Client: What is the target, and where does the binder sit?

Consultant: It is an antirestriction protein from an uncultured Hyphomonas species, possibly just one domain. The binder, a nanobody, sits on a mostly helical surface. Every structure and outcome here is computed, with no experimental confirmation.

Client: These are the sequences, numbered straight along each chain rather than by an antibody scheme.

Target: METSIITKTRVQEAERLGFLPRQAGADYLRFESLVFHIMDKASPDYSGGYWDFCSLSNGGFFIAPASDDRFTMHWDLNYFEGEMSAEAAGIAVCLLVLGNLSFESANPQHMAEKFYALREFAADHAEASAIFGFID

Starting nanobody: QVQLQESGGGLVQPGGSLRLSCAASGSITDDNVVGWYRQAPGKQREPVAISISEDRLLYAEPVKGRFTISRDNAQNKVYLQMNSLKPEDTAVYYCWLFRLSTMTFSWGQGTQVTVSS

Predicted structure:
């Protein structure tokens, strides 16, 4: 069986406005707000800023800080502590939020599908250990 | 468990204003995201406005510029000022709160807003 490679594409400025409603569905504003809230609480190095939006070739997506900085990440619920790139931190926080919303959203099946699509991408990520440690 | 109770709904003519309140039985802190959802008959519920903190506010496009969310953490209250109301704003409006420490949501019972001439 040939190994399938999941590619990411950064969303261009002209396409950002409709991206989150299309990807996260009717609950997109809550998704966005929880991602920002959790990133702010999880990392002392985060101080806001611009976020890149990325689509995945398997139908998934994520958002991440547009930064070359590494972020110290901690999560009190599982005692995680570690460093991540901005991309890995974004993926980790998005996985946490998508997983949570799959129990609370008006369309829980949609949120679960997005969770597993992103999780598939994260499993082969260079920082997979940190990502999965954060969301464990 | 925090209990939430909405008030301030009612019948109003197009172009009118209403102010919704949401009273929480427990503390609202900066670890809480709070917001308003609405659900019109036969439609999925949708977000309206979210307060991530007292100064970080997000609005759905249909209400941007017309609605203002605010919170008063000291009084354990969340507000939604609704101006320039339109018939399509007719819905039951729900207050909600997210608690970071448990990753859980609490919801109010809802208050009806009807915009009709």
């Amino acid at each position: 069986m040939e190994t399938s490679i999941i590619t990411k594409t950064r969303v261009q400025e002209a396409e950002r406005l409709g991206f989150l409603p299309r990807q996260a569905g009717a609950d997109y504003l809550r998704f966005e707000s929880l991602v920002f809230h959790i990133m702010d609480k999880a990392s002392p190095d985060y101080s806001g800023g611009y976020w890149d939006f990325c689509s995945l070739s398997n139908g998934g997506f994520f958002i991440a800080p547009a930064s070359d900085d590494r972020f110290t990440m901690h999560w009190d619920l599982n005692y995680f502590e570690g460093e991540m790139s901005a991309e890995a931190a974004g993926i980790a926080v998005c996985l946490l939020v998508l997983g949570n919303l799959s129990f609370e959203s008006a369309n829980p099946q949609h949120m679960a599908e997005k969770f597993y699509a992103l999780r598939e991408f994260a499993a082969d990520h260079a920082e997979a250990s940190a990502i999965f440690g954060f969301i464990d | 468990q925090v209990q939430l109770q909405e008030s301030g709904g009612g019948l109003v003519q197009p172009g009118g204003s209403l102010r919704l309140s949401c009273a929480a039985s427990g503390s609202i802190t900066d670890d809480n995201v709070v917001g308003w959802y609405r659900q019109a008959p036969g439609k999925q519920r949708e977000p309206v406005a979210i307060s991530i903190s007292e100064d970080r506010l997000l609005y759905a496009e249909p209400v941007k510029g017309r609605f203002t969310i605010s919170r008063d953490n000291a009084q354990n209250k969340v507000y939604l000022q609704m101006n320039s109301l339109k018939p399509e704003d007719t819905a039951v409006y729900y207050c909600w709160l997210f608690r970071l420490s448990t990753m859980t949501f609490s919801w109010g019972q809802g208050t009806q807003v009807t915009v009709s001439s």

First comes L100D/M103N in the binder's CDR3. Leu100 rests on the target's Lys41 and Trp75, and Met103 on its Ile38, Trp75 and Asn100. Is this favourable for binding?

Consultant: No, it is predicted to be very unfavourable, with no reliable docked arrangement. Two polar side chains probably cannot replace the greasy cover over the target's Trp75, though their effects can't be separated.

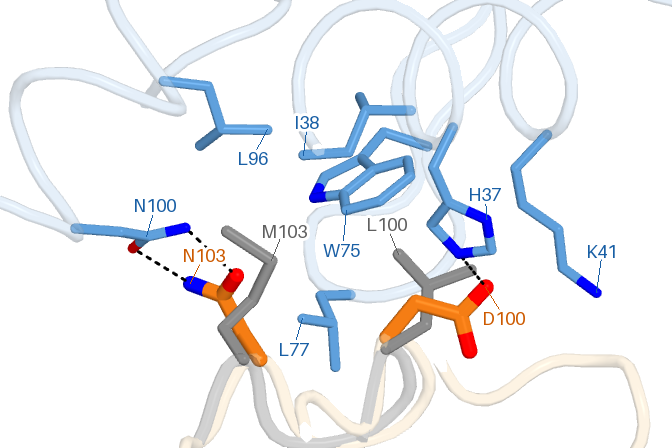
L100D/M103N near the target's Ile38, Lys41, Trp75 and Asn100, with old side chains gray, new ones orange and target residues blue. These views use one predicted model apiece and draw its polar contacts as dashes; only those that persist from model to model count as bonds in the text.

Client: In N32D/F105N, the binder's Asn32 only grazes the target's His37, while Phe105 lies against its Arg30, Leu34, Leu101 and Glu104. Does this candidate bind more or less avidly?

Consultant: About equally, by prediction, so the starting design stays. Asn105 hydrogen-bonds to the target's Arg30 and Asn100, perhaps offsetting the lost ring. The binder's Asp31 loses its salt bridge to the target's Lys41.

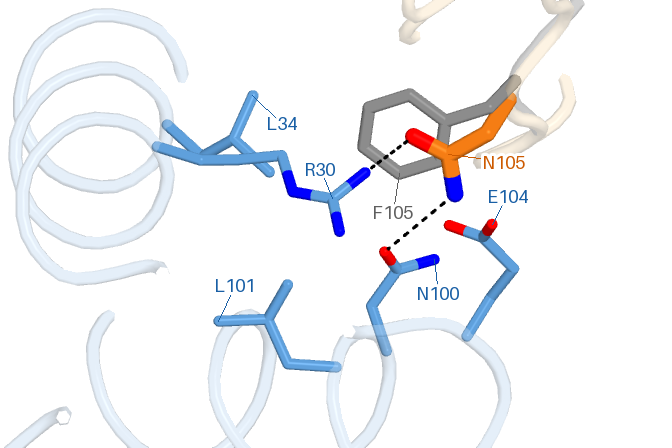
F105N beside the target's Arg30, Leu34, Asn100 and Glu104.

Client: I'm considering N32V/V33L/F98Y. Besides Asn32, it replaces Val33, which touches the target's Leu34 and His37, and Phe98, which touches Leu34. Better or worse?

Consultant: Much worse in the model. Tyr98 gains a hydrogen bond to the target's Asn100 and Leu33 reaches its Ser33, but the Asp31 salt bridge goes, and Met103 leaves the target's Ile38 and Trp75. No single change can be blamed.

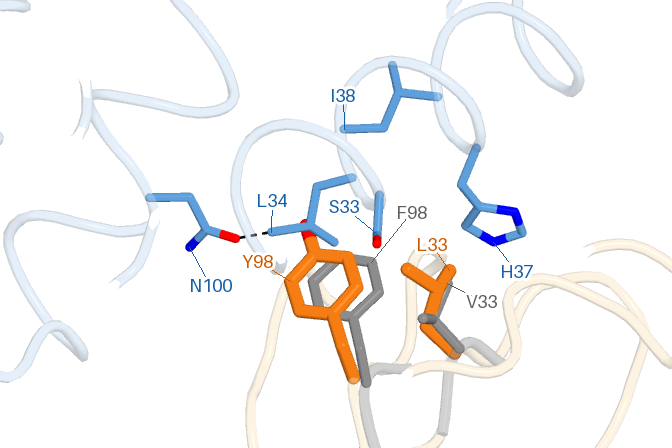
V33L/F98Y near the target's Ser33, Leu34, His37 and Asn100.

Client: What about R56W in CDR2, where Arg56 just brushes the target's Phe36? Worth it?

Consultant: Probably, yes. A gain in binding is predicted, making this the best design so far. Trp56 settles against the target's Phe36 and Asp40, and its broad ring likely buries more surface there.

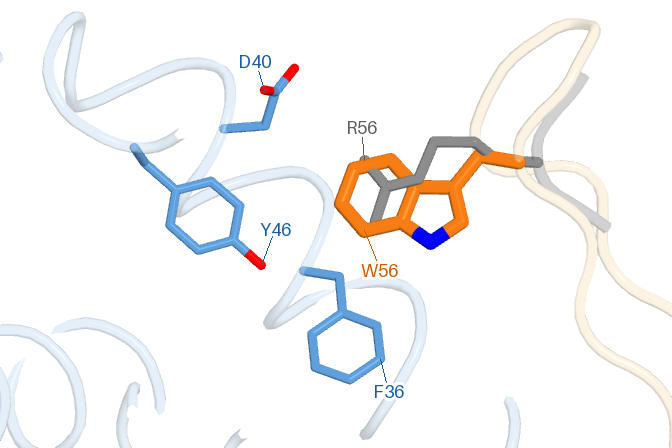
R56W beside the target's Phe36, Asp40 and Tyr46.

Client: N32R/F105L replaces the peripheral Asn32 and the ring lying over the target's Arg30 and Leu34. True or false: it costs binding.

Consultant: True, a large loss is predicted, and no convincing complex forms. Leucine offers neither phenylalanine's flat face nor asparagine's hydrogen bonds, but Arg32 could equally be responsible.

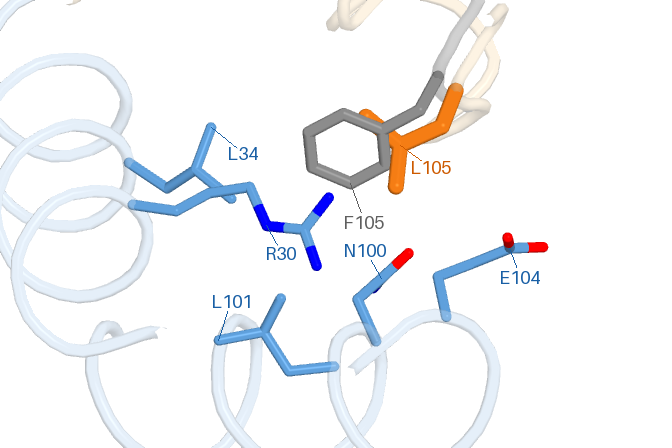
F105L among the target's Arg30, Leu34, Leu101 and Glu104.

Client: The binder's Asp30 makes a backbone hydrogen bond with the target's Lys41, and Val33 sits on its Leu34 and His37. Is binding enhanced by D30F/V33T?

Consultant: No, predicted binding is diminished. Phe30's backbone and Thr33 both hydrogen-bond to the target's His37, while the binder's Asp31 loses its own bond there and Leu100 leaves the target's Trp75. The new bonds apparently don't repay the rearrangement.

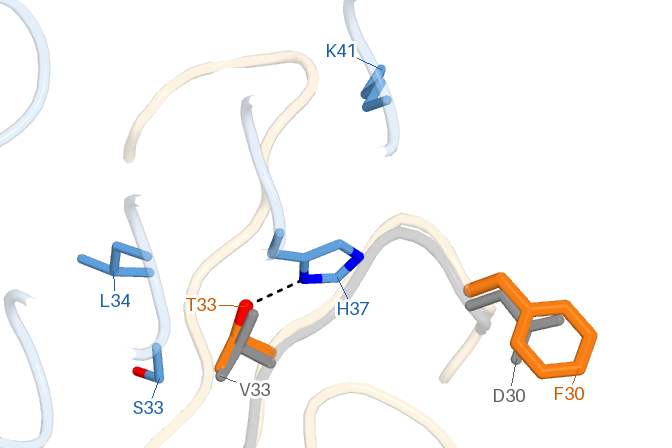
V33T/D30F near the target's Leu34, His37 and Lys41.

Client: Is I52L/W56I favourable? Ile52 lies across the target's Ser33, Phe36 and His37, and Trp56 against its Phe36 and Asp40.

Consultant: No, it is computed to be strongly unfavourable, without a dependable binding mode. Both replacements are hydrophobic, so shape may matter here: leucine branches differently, and isoleucine has less reach than tryptophan.

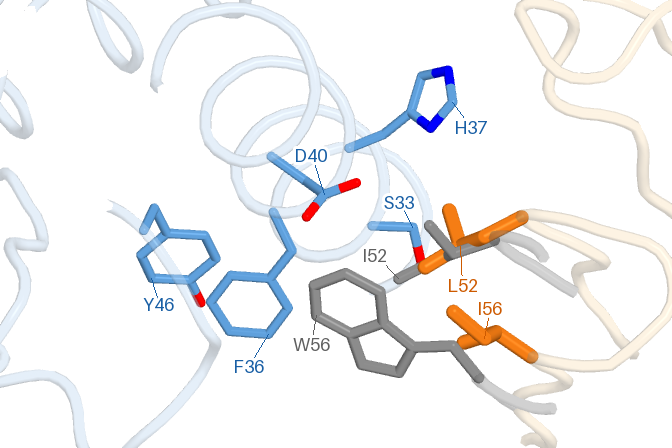
I52L/W56I by the target's Ser33, Phe36, His37 and Asp40.

Client: Take L58M/S101E/F105K. Leu58 contacts the target's Leu29 and Ser33, Ser101 skims its Leu77, and Phe105 covers its Arg30. More or less avid than the best design so far?

Consultant: Far less, the prediction says, and the placement becomes uncertain. Lys105 would put a positive charge beside the target's Arg30, a plausible cause among three changes.

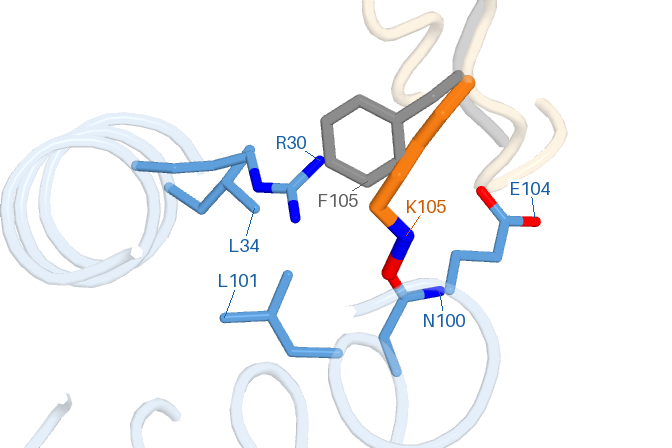
F105K near the target's Arg30, Leu34 and Glu104.

Client: Suppose I order N32Y alone, where Asn32 hardly meets the target's His37. Better or worse?

Consultant: Worse; predicted binding drops sharply. Tyr32 hardly meets His37 either, and the binder's Met103 even gains contact with the target's Leu96, so contacts don't explain it. Position 32 may help shape CDR1, which also makes it a suspect in the earlier valine and arginine candidates.

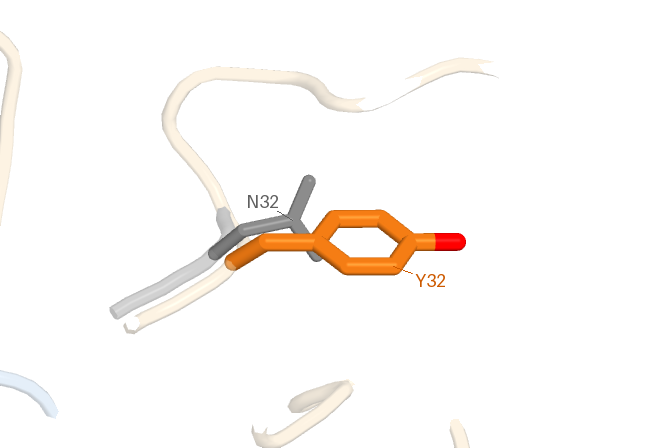
N32Y, with no target residue near enough to be drawn.

Client: N32L/L100V changes that same asparagine and the leucine on the target's Lys41 and Trp75. Is it worth making?

Consultant: Probably not; binding is predicted to fall steeply. Leu32 makes no lasting contact, and the shorter Val100 keeps the target's Trp75 but trades its Lys41 for His37. The Asp31 salt bridge also disappears. Again, CDR1 may be disturbed.

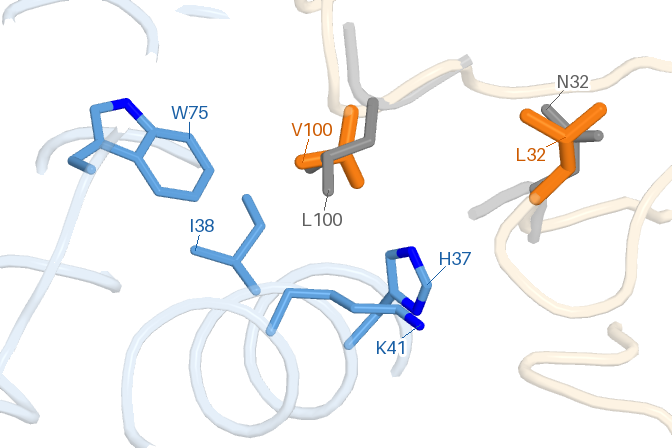
L100V/N32L near the target's His37, Lys41 and Trp75.

Client: V33F/W56Y/S101P alters the valine on the target's Leu34 and His37, the tryptophan on its Phe36 and Asp40, and the serine near its Leu77. True or false: binding suffers.

Consultant: True, heavily so in the model, which finds no trustworthy fit. Phenylalanine may crowd valine's space, or proline may bend CDR3 awkwardly.

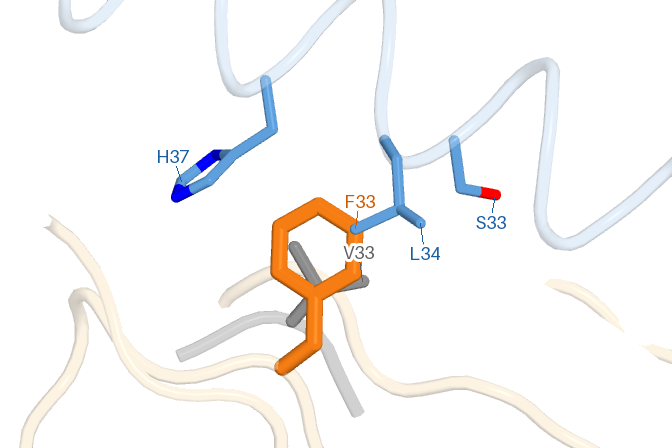
V33F facing the target's Ser33, Leu34 and His37.

Client: Is binding enhanced by L58T/F98W? Leu58 touches the target's Leu29 and Ser33, and Phe98 now touches its Leu34 and His37.

Consultant: Yes, enhanced by prediction, and this becomes the best design so far. Trp98 keeps both contacts, adds the target's Ile38 and hydrogen-bonds to its Asn100, while Thr58 keeps only Leu29. An indole supplies both a large face and a donor, which plausibly suits this spot, though the changes come together.

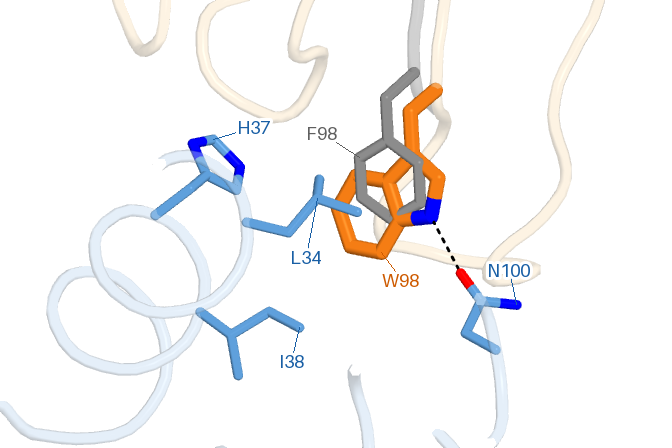
F98W among the target's Leu34, His37, Ile38 and Asn100.

Client: Is D31E/T58I/T102V favourable? Asp31 pairs with the target's Lys41, Thr58 touches its Leu29, and Thr102 has no consistent partner.

Consultant: No, the prediction is unfavourable. Ile58 adds the target's Phe36 and Val102 stays free, but Glu31 loses the salt bridge, and the binder's Tyr37 loses its hydrogen bond to the target's Arg30. Those polar losses may outweigh the added packing.

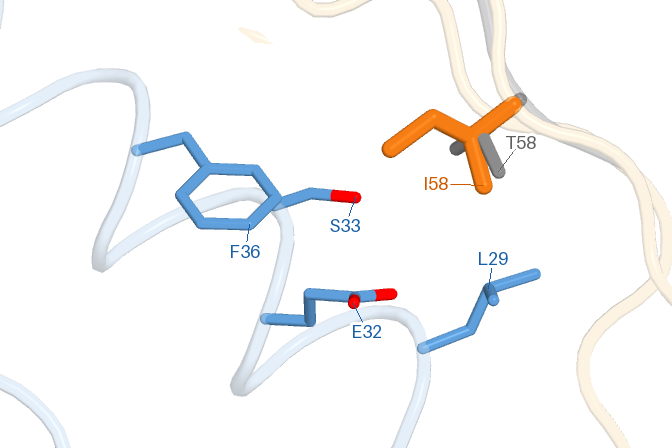
T58I near the target's Leu29, Ser33 and Phe36.

Client: Consider W56R/S101D/F105N. Trp56 lies on the target's Phe36 and Asp40, Ser101 skims its Leu77, and Phe105 spans its Arg30, Leu34, Leu101 and Glu104. Does it bind more or less avidly?

Consultant: More avidly, as modelled, so it is the new best design so far. Asn105 hydrogen-bonds to the target's Arg30 and Glu104, the restored Arg56 packs against its Phe36, and Asp101 stays marginal. The binder's Gln44 also bonds to the backbone of the target's Ala106. Asparagine likely suits its charged neighbours, but the earlier candidate carrying it was neutral, so context or the accompanying changes matter.

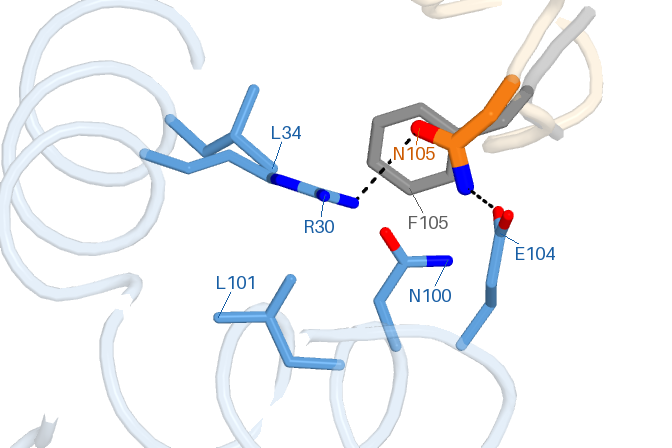
F105N beside the target's Arg30, Asn100 and Glu104.

Client: With N32D/W98F, Asn32 grazes the target's His37, and Trp98 engages its Leu34, His37, Ile38 and Asn100. Would this be a better or worse order?

Consultant: Worse; computed binding drops. Phe98 keeps only the target's Leu34 and cannot donate a hydrogen bond, while Asp32 stays peripheral. That supports tryptophan at 98, although Asp32 may contribute to the loss.

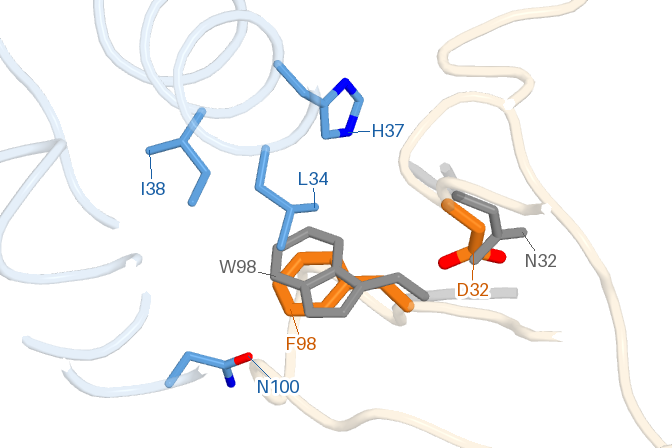
W98F/N32D near the target's Leu34, His37, Ile38 and Asn100.

Client: Which design is best overall?

Consultant: The one carrying L58T/F98W/S101D/F105N, with position 56 back to arginine. It is predicted to bind far better than the start, with a confidently modelled interface.

Final nanobody: QVQLQESGGGLVQPGGSLRLSCAASGSITDDNVVGWYRQAPGKQREPVAISISEDRLTYAEPVKGRFTISRDNAQNKVYLQMNSLKPEDTAVYYCWLWRLDTMTNSWGQGTQVTVSS

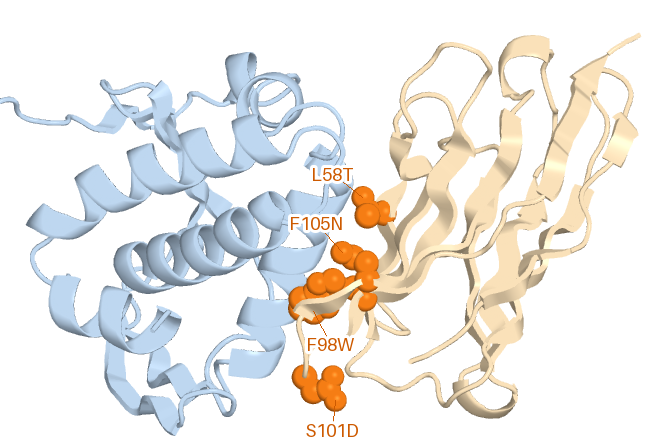
The whole final complex, with the target pale blue, the binder pale orange and side chains that differ from the start as orange spheres.

Client: So what does this target want from a binder?

Consultant: The predictions favour hydrophobic cover along the target's helix from Leu29 to Ile38, supplied by the binder's Val33, Ile50, Ile52 and Trp98, the last also bonding to the target's Asn100. They favour keeping the binder's Leu100 and Met103 greasy, over the target's Trp75, Leu77 and Leu96. Position 56 needs reach toward the target's Phe36, from tryptophan or arginine, while a small threonine suffices at 58.

Around that core they favour polar partners: the binder's Asp31 for the target's Lys41, Tyr37 for its Asp27 and Arg30, and Asn105 for its Arg30 and Glu104.

They argue against bulky or hydrophobic replacements for the binder's Asn32, despite its slight contact. With less certainty, since those changes come in groups, avoid larger residues at 33, polar ones at 100 and 103, and leucine or lysine at 105.